# Interface replacements in a nanobody against a Lactococcus DUF4649 family protein

Target, a DUF4649 family protein from Lactococcus: MLKLKIRMTNGGTYDDEFENVSEFVSLMLDDFPPMDDADEILDVEIDGEKYEFSGTANELYYELVNKK

Starting nanobody (VHH): QVQLQESGGGLVQAGGSLRLSCATSTHISKRMVMAWFRQAPGKEREFVAVLILIEDSTDYANSVKNRFTISRDNAKNTVYLQMNSLKPEDTAVYYCAAARYDDLPDYRTGDYNWGQGTQVTVSS

Predicted complex (target, then binder):
């Protein structure tokens, strides 16, 4: 279970969840992705544990795809 | 763009129920707004229901309030419209609609990506 807190570039925030890292990586490549590459990632939780990260959704994508 | 395919329409007697389905070509993300509209012969397309995922909220046209329910099943990439206590005036082609939350100033009159429509006919 991957849980994220996202800040949209217009300033609004929301939470979203993904079954796993592989789902997140796949969806970010979709024609209608779950967030914009430039959105800020405010919090990351993987399988109930805080994952230390600071950056954009695109940077998180590349960090997580490299751990697979 | 997202592609939408409605199903579940048909002929039903007044007082009956139908459940419409809208299959989406992509995962239904929190960034999406999903809606149902309908168009009766000789009338303009009118708002029926909206699901605003990021706000975890729904809204309905007054004419269908407490009779219709919009919902989703993300595992199936599907949005539903449960229609209860159907009336002859509910007869219309029902359209599924999708847009990005950020792109919609007004969800009741906004410019959506539209499905092909499914006919619902309620006999008296």
């Amino acid at each position: 279970m991957l849980k994220l807190k996202i800040r949209m570039t217009n300033g609004g925030t929301y939470d979203d969840e993904f079954e796993n890292v592989s789902e997140f990586v796949s969806l970010m490549l979709d024609d209608f992705p779950p967030m914009d590459d430039a959105d800020e990632i405010l919090d990351v939780e993987i399988d109930g544990e805080k994952y230390e990260f600071s950056g954009t959704a695109n940077e998180l994508y590349y960090e997580l795809v490299n751990k697979k | 763009q997202v592609q939408l395919q409605e199903s579940g329409g048909g002929l039903v007697q007044a007082g009956g129920s139908l459940r419409l389905s809208c299959a989406t070509s992509t995962h239904i993300s929190k960034r999406m707004v999903m809606a149902w509209f309908r168009q009766a012969p000789g009338k303009e397309r009118e708002f029926v229901a909206v699901l605003i995922l990021i706000e975890d909220s729904t809204d309905y046209a007054n004419s269908v309030k407490n009779r219709f329910t919009i919902s989703r099943d993300n595992a199936k990439n599907t949005v539903y419209l449960q229609m209860n206590s159907l009336k002859p005036e509910d007869t219309a082609v029902y359209y599924c609609a999708a847009a990005r939350y950020d792109d919609l100033p007004d969800y009741r009159t906004g410019d959506y990506n539209w499905g092909q429509g499914t006919q619902v006919t309620v006999s008296s």

The site on the target spans strand residues M8 and Y14 through F18, helix residues E23 and L27, and loop residues N10, E19, D30 through D36, and D39. It mixes acidic side chains with nonpolar ones. Numbering runs sequentially along each chain and follows no antibody scheme.

All structures and outcomes here are computed, and none is measured. Each mutant is compared with the parent, meaning the best design so far, and every replacement is in the binder.

## 1. M32->W

M32->W in CDR1 is predicted to strengthen binding, and the mutant becomes the parent. Methionine and tryptophan both lie against the target's F32, but the broad, rigid indole probably covers that ring better. Nearby, the backbone of binder K30 gains a hydrogen bond to target D16.

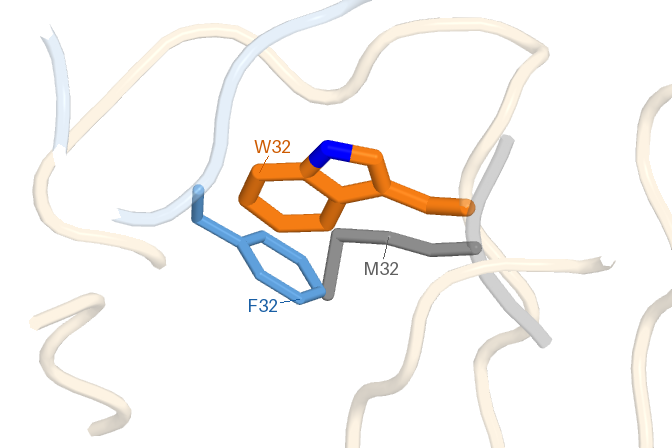
M32->W beside target F32, with the old side chain in gray, the new one in orange and target residues in blue. These views use one predicted model apiece and draw its polar contacts as dashes; a bond that most other predictions lack is treated as absent in the text.

## 2. R31->M

With R31->M in CDR1, predicted affinity decreases sharply. The parent's arginine rests against target M8 and Y14, hydrogen-bonds to Y14, and forms salt bridges with D36 and D39. The mutant cannot be placed reliably on the target, so its contacts are unknown. Methionine is long but uncharged, which suggests that nonpolar bulk alone is not enough here.

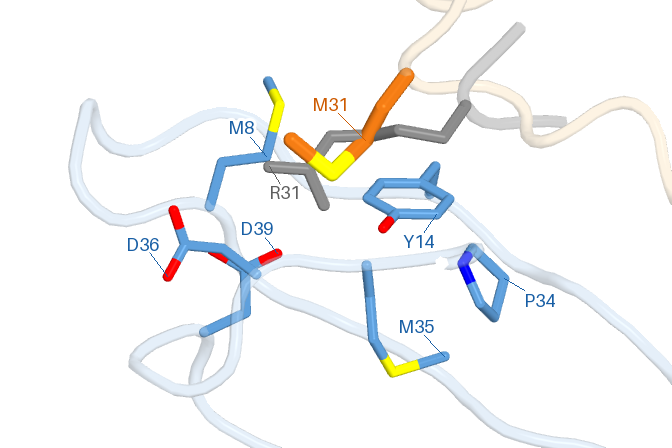
R31->M with target M8, Y14, D36 and D39.

## 3. R31->G

R31->G is expected to hurt, and again the modelled binding mode is uncertain. Glycine has no side chain to meet target M8 and Y14 or to pair with the aspartates, a likely reason for the loss. The parent keeps R31.

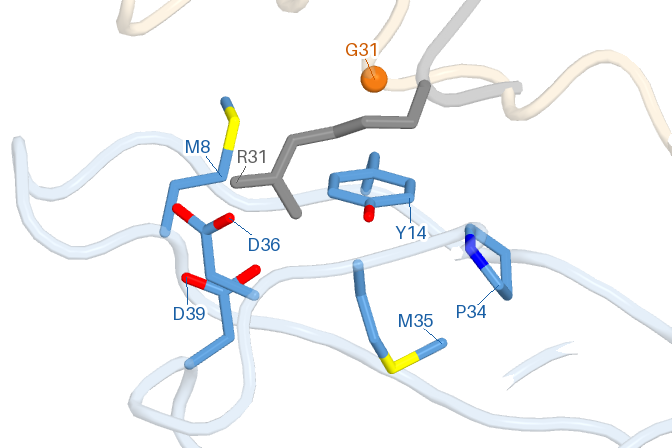
R31->G near target M8, Y14, D36 and D39.

## 4. R100->E

R100->E in CDR3 is predicted to be strongly deleterious. The arginine touches target F32 and forms a salt bridge with D36, whereas the glutamate mutant yields no trustworthy arrangement of the complex. Reversing the charge beside an acidic loop plausibly turns attraction into repulsion.

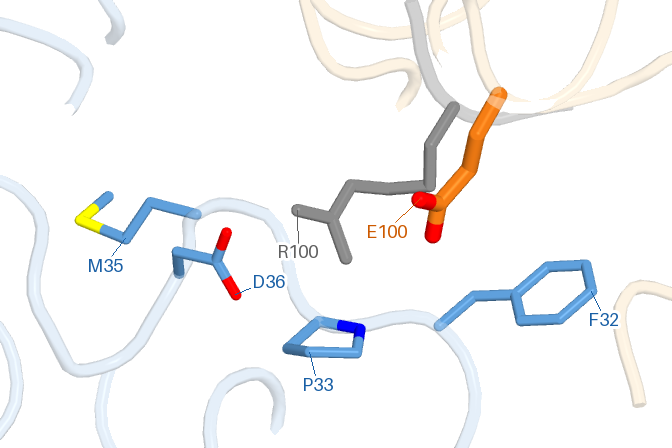
R100->E with target F32, P33, M35 and D36.

## 5. H27->N

Predicted affinity increases with H27->N in CDR1, which is carried forward. The histidine sits against target F18 and L27. Asparagine gives up that packing and hydrogen-bonds to E23 on the helix, while binder K76 gains a hydrogen bond to the backbone of target E17. A compact amide that can donate to a carboxylate seems to suit this spot.

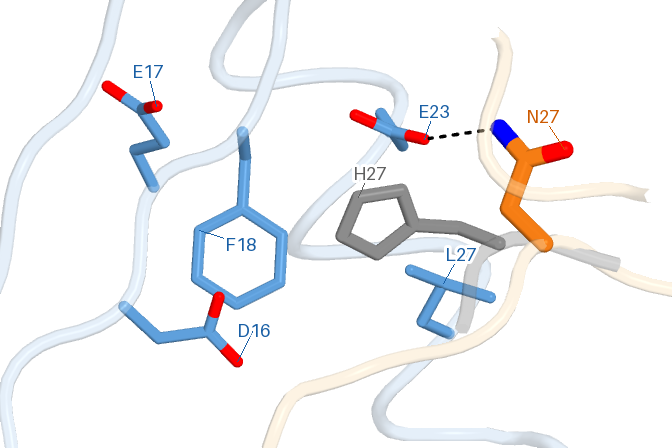
H27->N among target F18, E23 and L27.

## 6. W32->I

The W32->I mutant is inferior by the score, so tryptophan stays. Isoleucine still touches target F32, and the contacts alone do not explain the difference. With tryptophan ahead of both methionine and isoleucine, a large aromatic face appears to matter more than being merely hydrophobic.

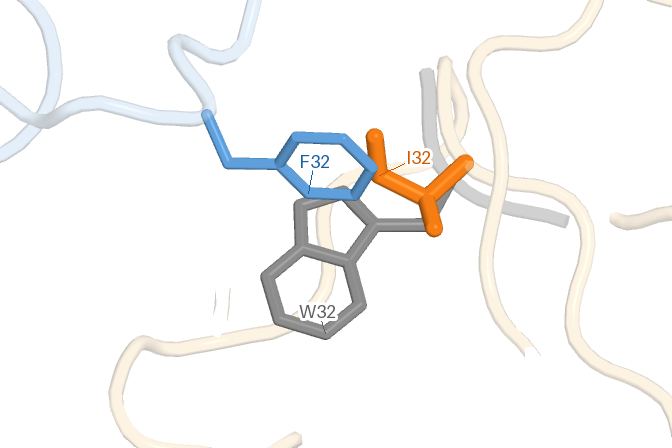
W32->I next to target F32.

## 7. R31->N

R31->N is predicted to weaken binding. In this parent, arginine contacts target M8, Y14 and P34, hydrogen-bonds to Y14, and pairs with D36 and D39. Asparagine retains only P34, touching it and hydrogen-bonding to its backbone. A short, neutral side chain apparently cannot link the strands to the acidic loop.

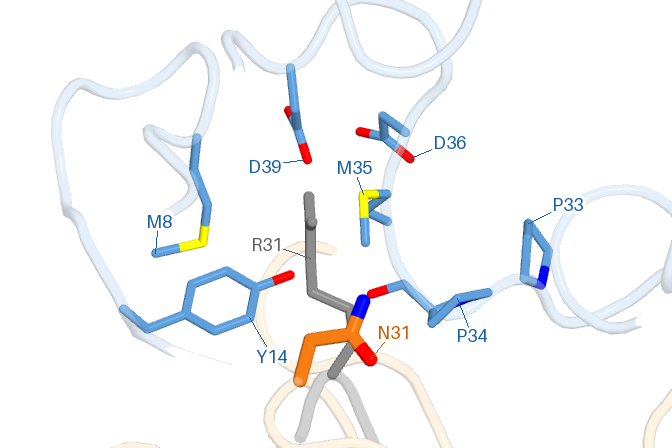
R31->N with target M8, Y14, P34, D36 and D39.

## 8. S29->L

S29->L in CDR1 is predicted to be neutral and is not kept. Serine rests against target P34, while leucine only grazes F32, P33 and P34. Binder D102 gains contact with target M8, but hydrogen bonds disappear from the binder's Q1 backbone, N27 and K30 backbone to target D31, E23 and D16, respectively. The added bulk seems to find no snug fit.

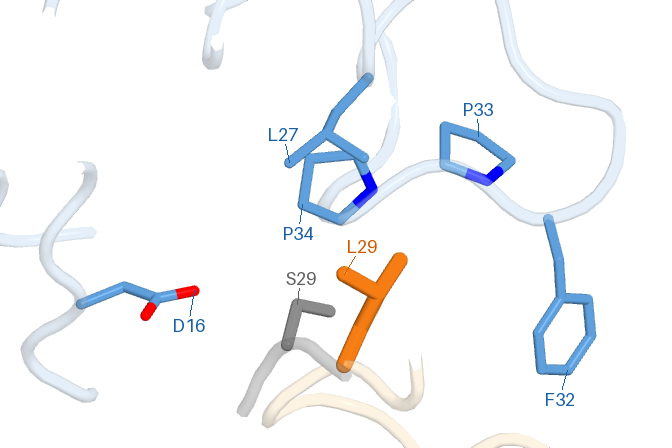
S29->L near target F32, P33 and P34.

## 9. S29->H

S29->H is expected to help, and this mutant is the new parent. Histidine keeps serine's contact with target P34 and extends to D16, F18 and L27. It also hydrogen-bonds to D16, E23 and the backbone of E17. Unlike leucine, an imidazole offers both a flat face and polar nitrogens, which likely suits this mixed patch between strand and helix.

Binder T26 now meets target L27, and binder N27 gains a hydrogen bond to E19. The bonds from binder Q1 to target D31 and from binder K76 to target E17 are lost.

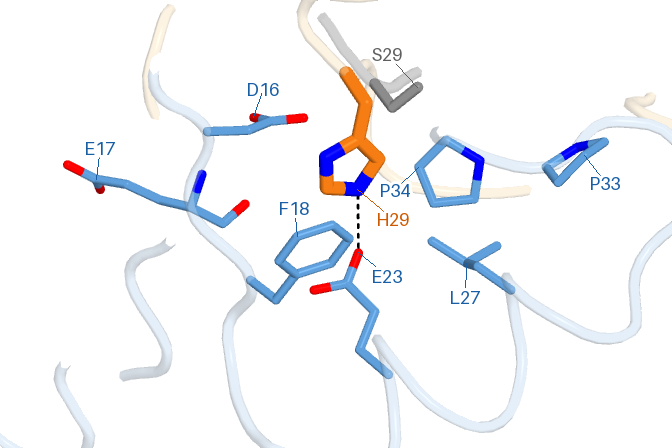
S29->H among target D16, E17, F18, E23, L27 and P34.

## 10. R31->G

On the parent carrying N27 and H29, R31->G is predicted to weaken binding greatly. Arginine's packing, hydrogen bond and salt bridges give way to faint contact with target Y14, D16 and P34.

Binder R100 trades a hydrogen bond to the target's P33 backbone for one to the M35 backbone, and binder Y101 reaches target M8. However, binder D102 now sits near the like-charged target D39, and binder N27 and K30 lose their bonds to target E23 and the D15 backbone. R31 thus appears to help position the surrounding loops as well.

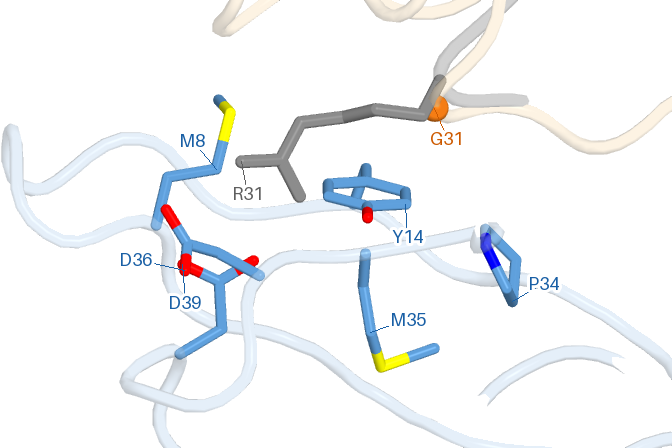
R31->G with target M8, Y14, P34, D36 and D39.

## 11. A99->T

A99->T in CDR3 is predicted to be beneficial and joins the parent. Alanine and threonine both make only glancing contact with target F32, so the effect is probably indirect. Binder R100 gains a hydrogen bond to the target's M35 backbone, and binder Y101 settles against M8. Binder D102 hydrogen-bonds to target N10 and no longer crowds the like-charged D36, although binder R31 loses its hydrogen bond to Y14. The branched threonine may favor a better CDR3 shape.

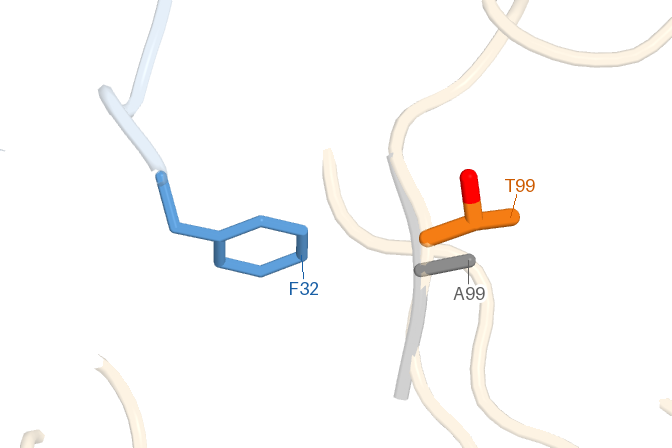
A99->T beside target F32.

## 12. R100->K

Predicted affinity decreases with R100->K. Lysine preserves the salt bridge to target D36 but loses arginine's packing against F32 and P33 and its hydrogen bonds to the P33 and M35 backbone. Binder D102 also lets go of target N10. Positive charge seems to be only part of the requirement, since the flat guanidinium can donate in several directions along the loop.

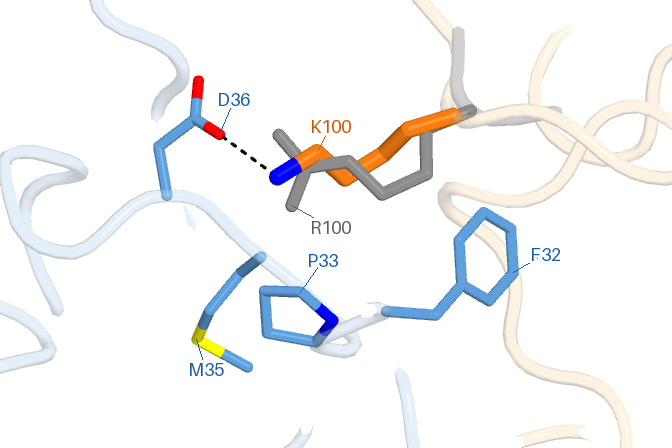
R100->K with target F32, P33, M35 and D36.

## 13. I54->L

I54->L in CDR2 is expected to hurt, even though both isomers contact target M8 and Y14. Binder R31 regains its hydrogen bond to Y14, but binder R100 loses its bonds to the target's P33 and M35 backbone. Binder Y101 leaves M8, and D102 returns close to target D36. The different branching may shift how the binder sits, at the expense of CDR3.

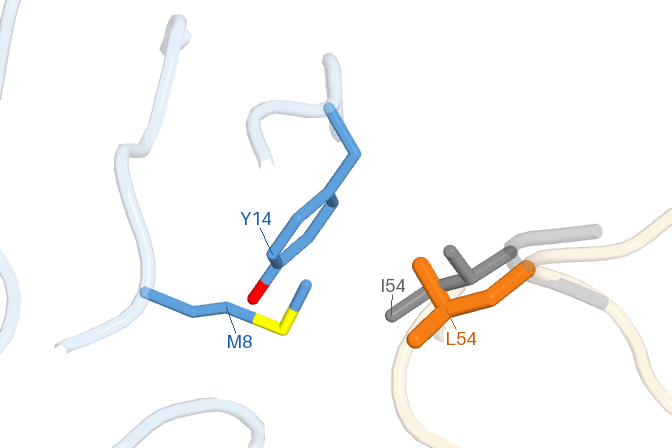
I54->L against target M8 and Y14.

## 14. N27->H

The reversion N27->H is far inferior by the score. Asparagine hydrogen-bonds to target E19 and E23, whereas histidine merely brushes E17. The binder also loses the T26 contact with target L27, the H29 bond to E23 and the K30 bond to the D15 backbone. H29 now occupies the F18 and L27 surface that H27 once used, so a second ring may have no good place to go.

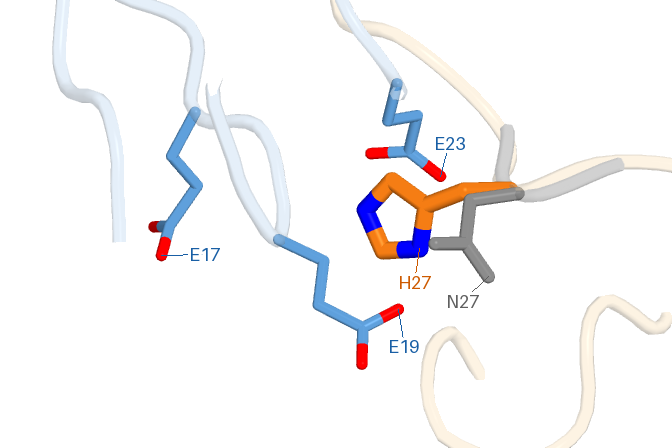
N27->H near target E17, E19 and E23.

## 15. Y101->R

Y101->R in CDR3 is predicted to be deleterious. Tyrosine lies against target M8, but arginine finds no stable partner. The binder also loses the R31 contact with target P34 and the hydrogen bonds from R100 to the M35 backbone and from D102 to N10, while D102 approaches target D36. Even on an acidic target, a positive charge seems a poor exchange for a ring facing a nonpolar residue.

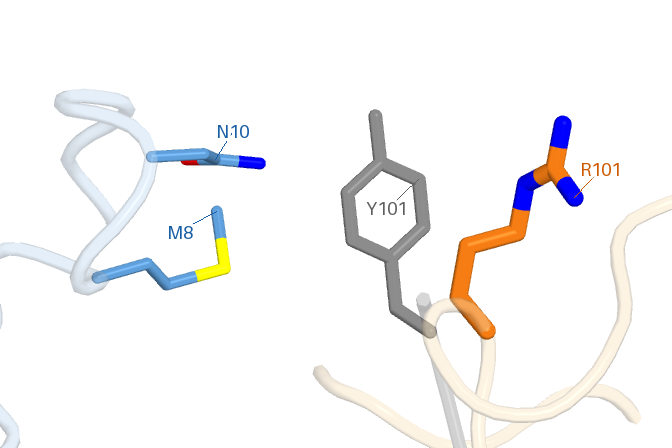
Y101->R with target M8 and N10.

## 16. D102->N

D102->N in CDR3 leaves predicted affinity about the same, and the parent keeps aspartate. Its hydrogen bond to target N10 gives way to slight contact with M8 and N10. Either that bond is worth little, or removing a negative charge near the acidic loop offsets its loss.

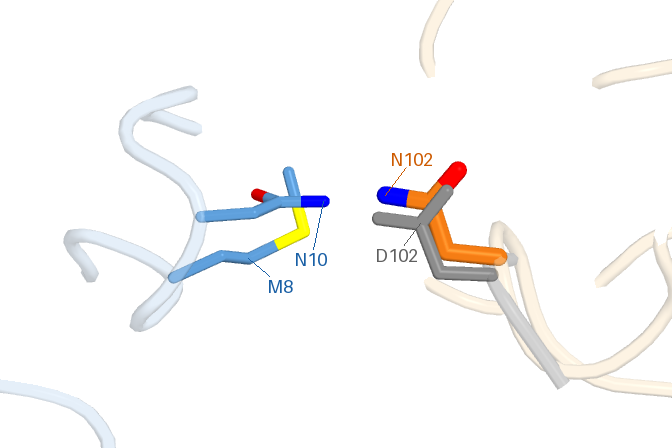
D102->N beside target M8 and N10.

## 17. A98->Y

A98->Y in CDR3 is expected to hurt severely. Both residues contact target F32, but with tyrosine, binder V2 loses its contact with that ring, and binder N27 and H29 both lose their hydrogen bonds to target E23. Binder D102 moves near target D36, and the restored bond from binder R31 to Y14 does not compensate. The large ring probably crowds F32 and displaces the binder.

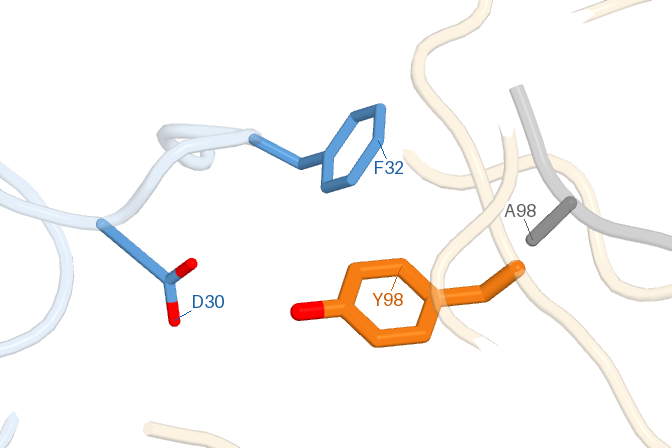
A98->Y with target D30 and F32.

## The final design

The best design carries H27->N + S29->H + M32->W + A99->T. It is far superior to the start by the score, and its interface is predicted with confidence.

Final sequence: QVQLQESGGGLVQAGGSLRLSCATSTNIHKRWVMAWFRQAPGKEREFVAVLILIEDSTDYANSVKNRFTISRDNAKNTVYLQMNSLKPEDTAVYYCAATRYDDLPDYRTGDYNWGQGTQVTVSS

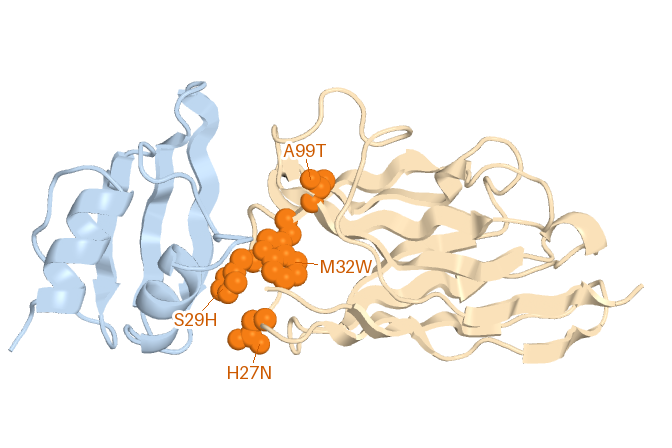
The final complex, with the target in pale blue, the binder in pale orange and the side chains that differ from the start as orange spheres.

## What this target wants from a binder

The predictions favor arginine at binder positions 31 and 100. R31 links target M8, Y14 and P34 to D36 and D39, while R100 engages D36 and the neighboring loop backbone. At the target's strand and helix, they favor hydrogen-bond donors of suitable shape: a small amide at binder position 27 for E19 and E23, and histidine at 29, which bonds to D16 and E23 while covering F18 and L27.

Target F32 is surrounded by binder V2, W32, A98, R100 and N113. Here the models prefer a large aromatic at 32 and a small residue at 98, with threonine at 99 apparently shaping CDR3. Near target M8 they prefer isoleucine at binder position 54 and tyrosine at 101, while 102 accepts aspartate or asparagine.

The predictions argue against replacing either arginine, even with lysine at 100, and especially against an acid there. They also disfavor a bulky ring at 98, histidine at 27 alongside H29, isoleucine at 32, leucine at 54 and arginine at 101.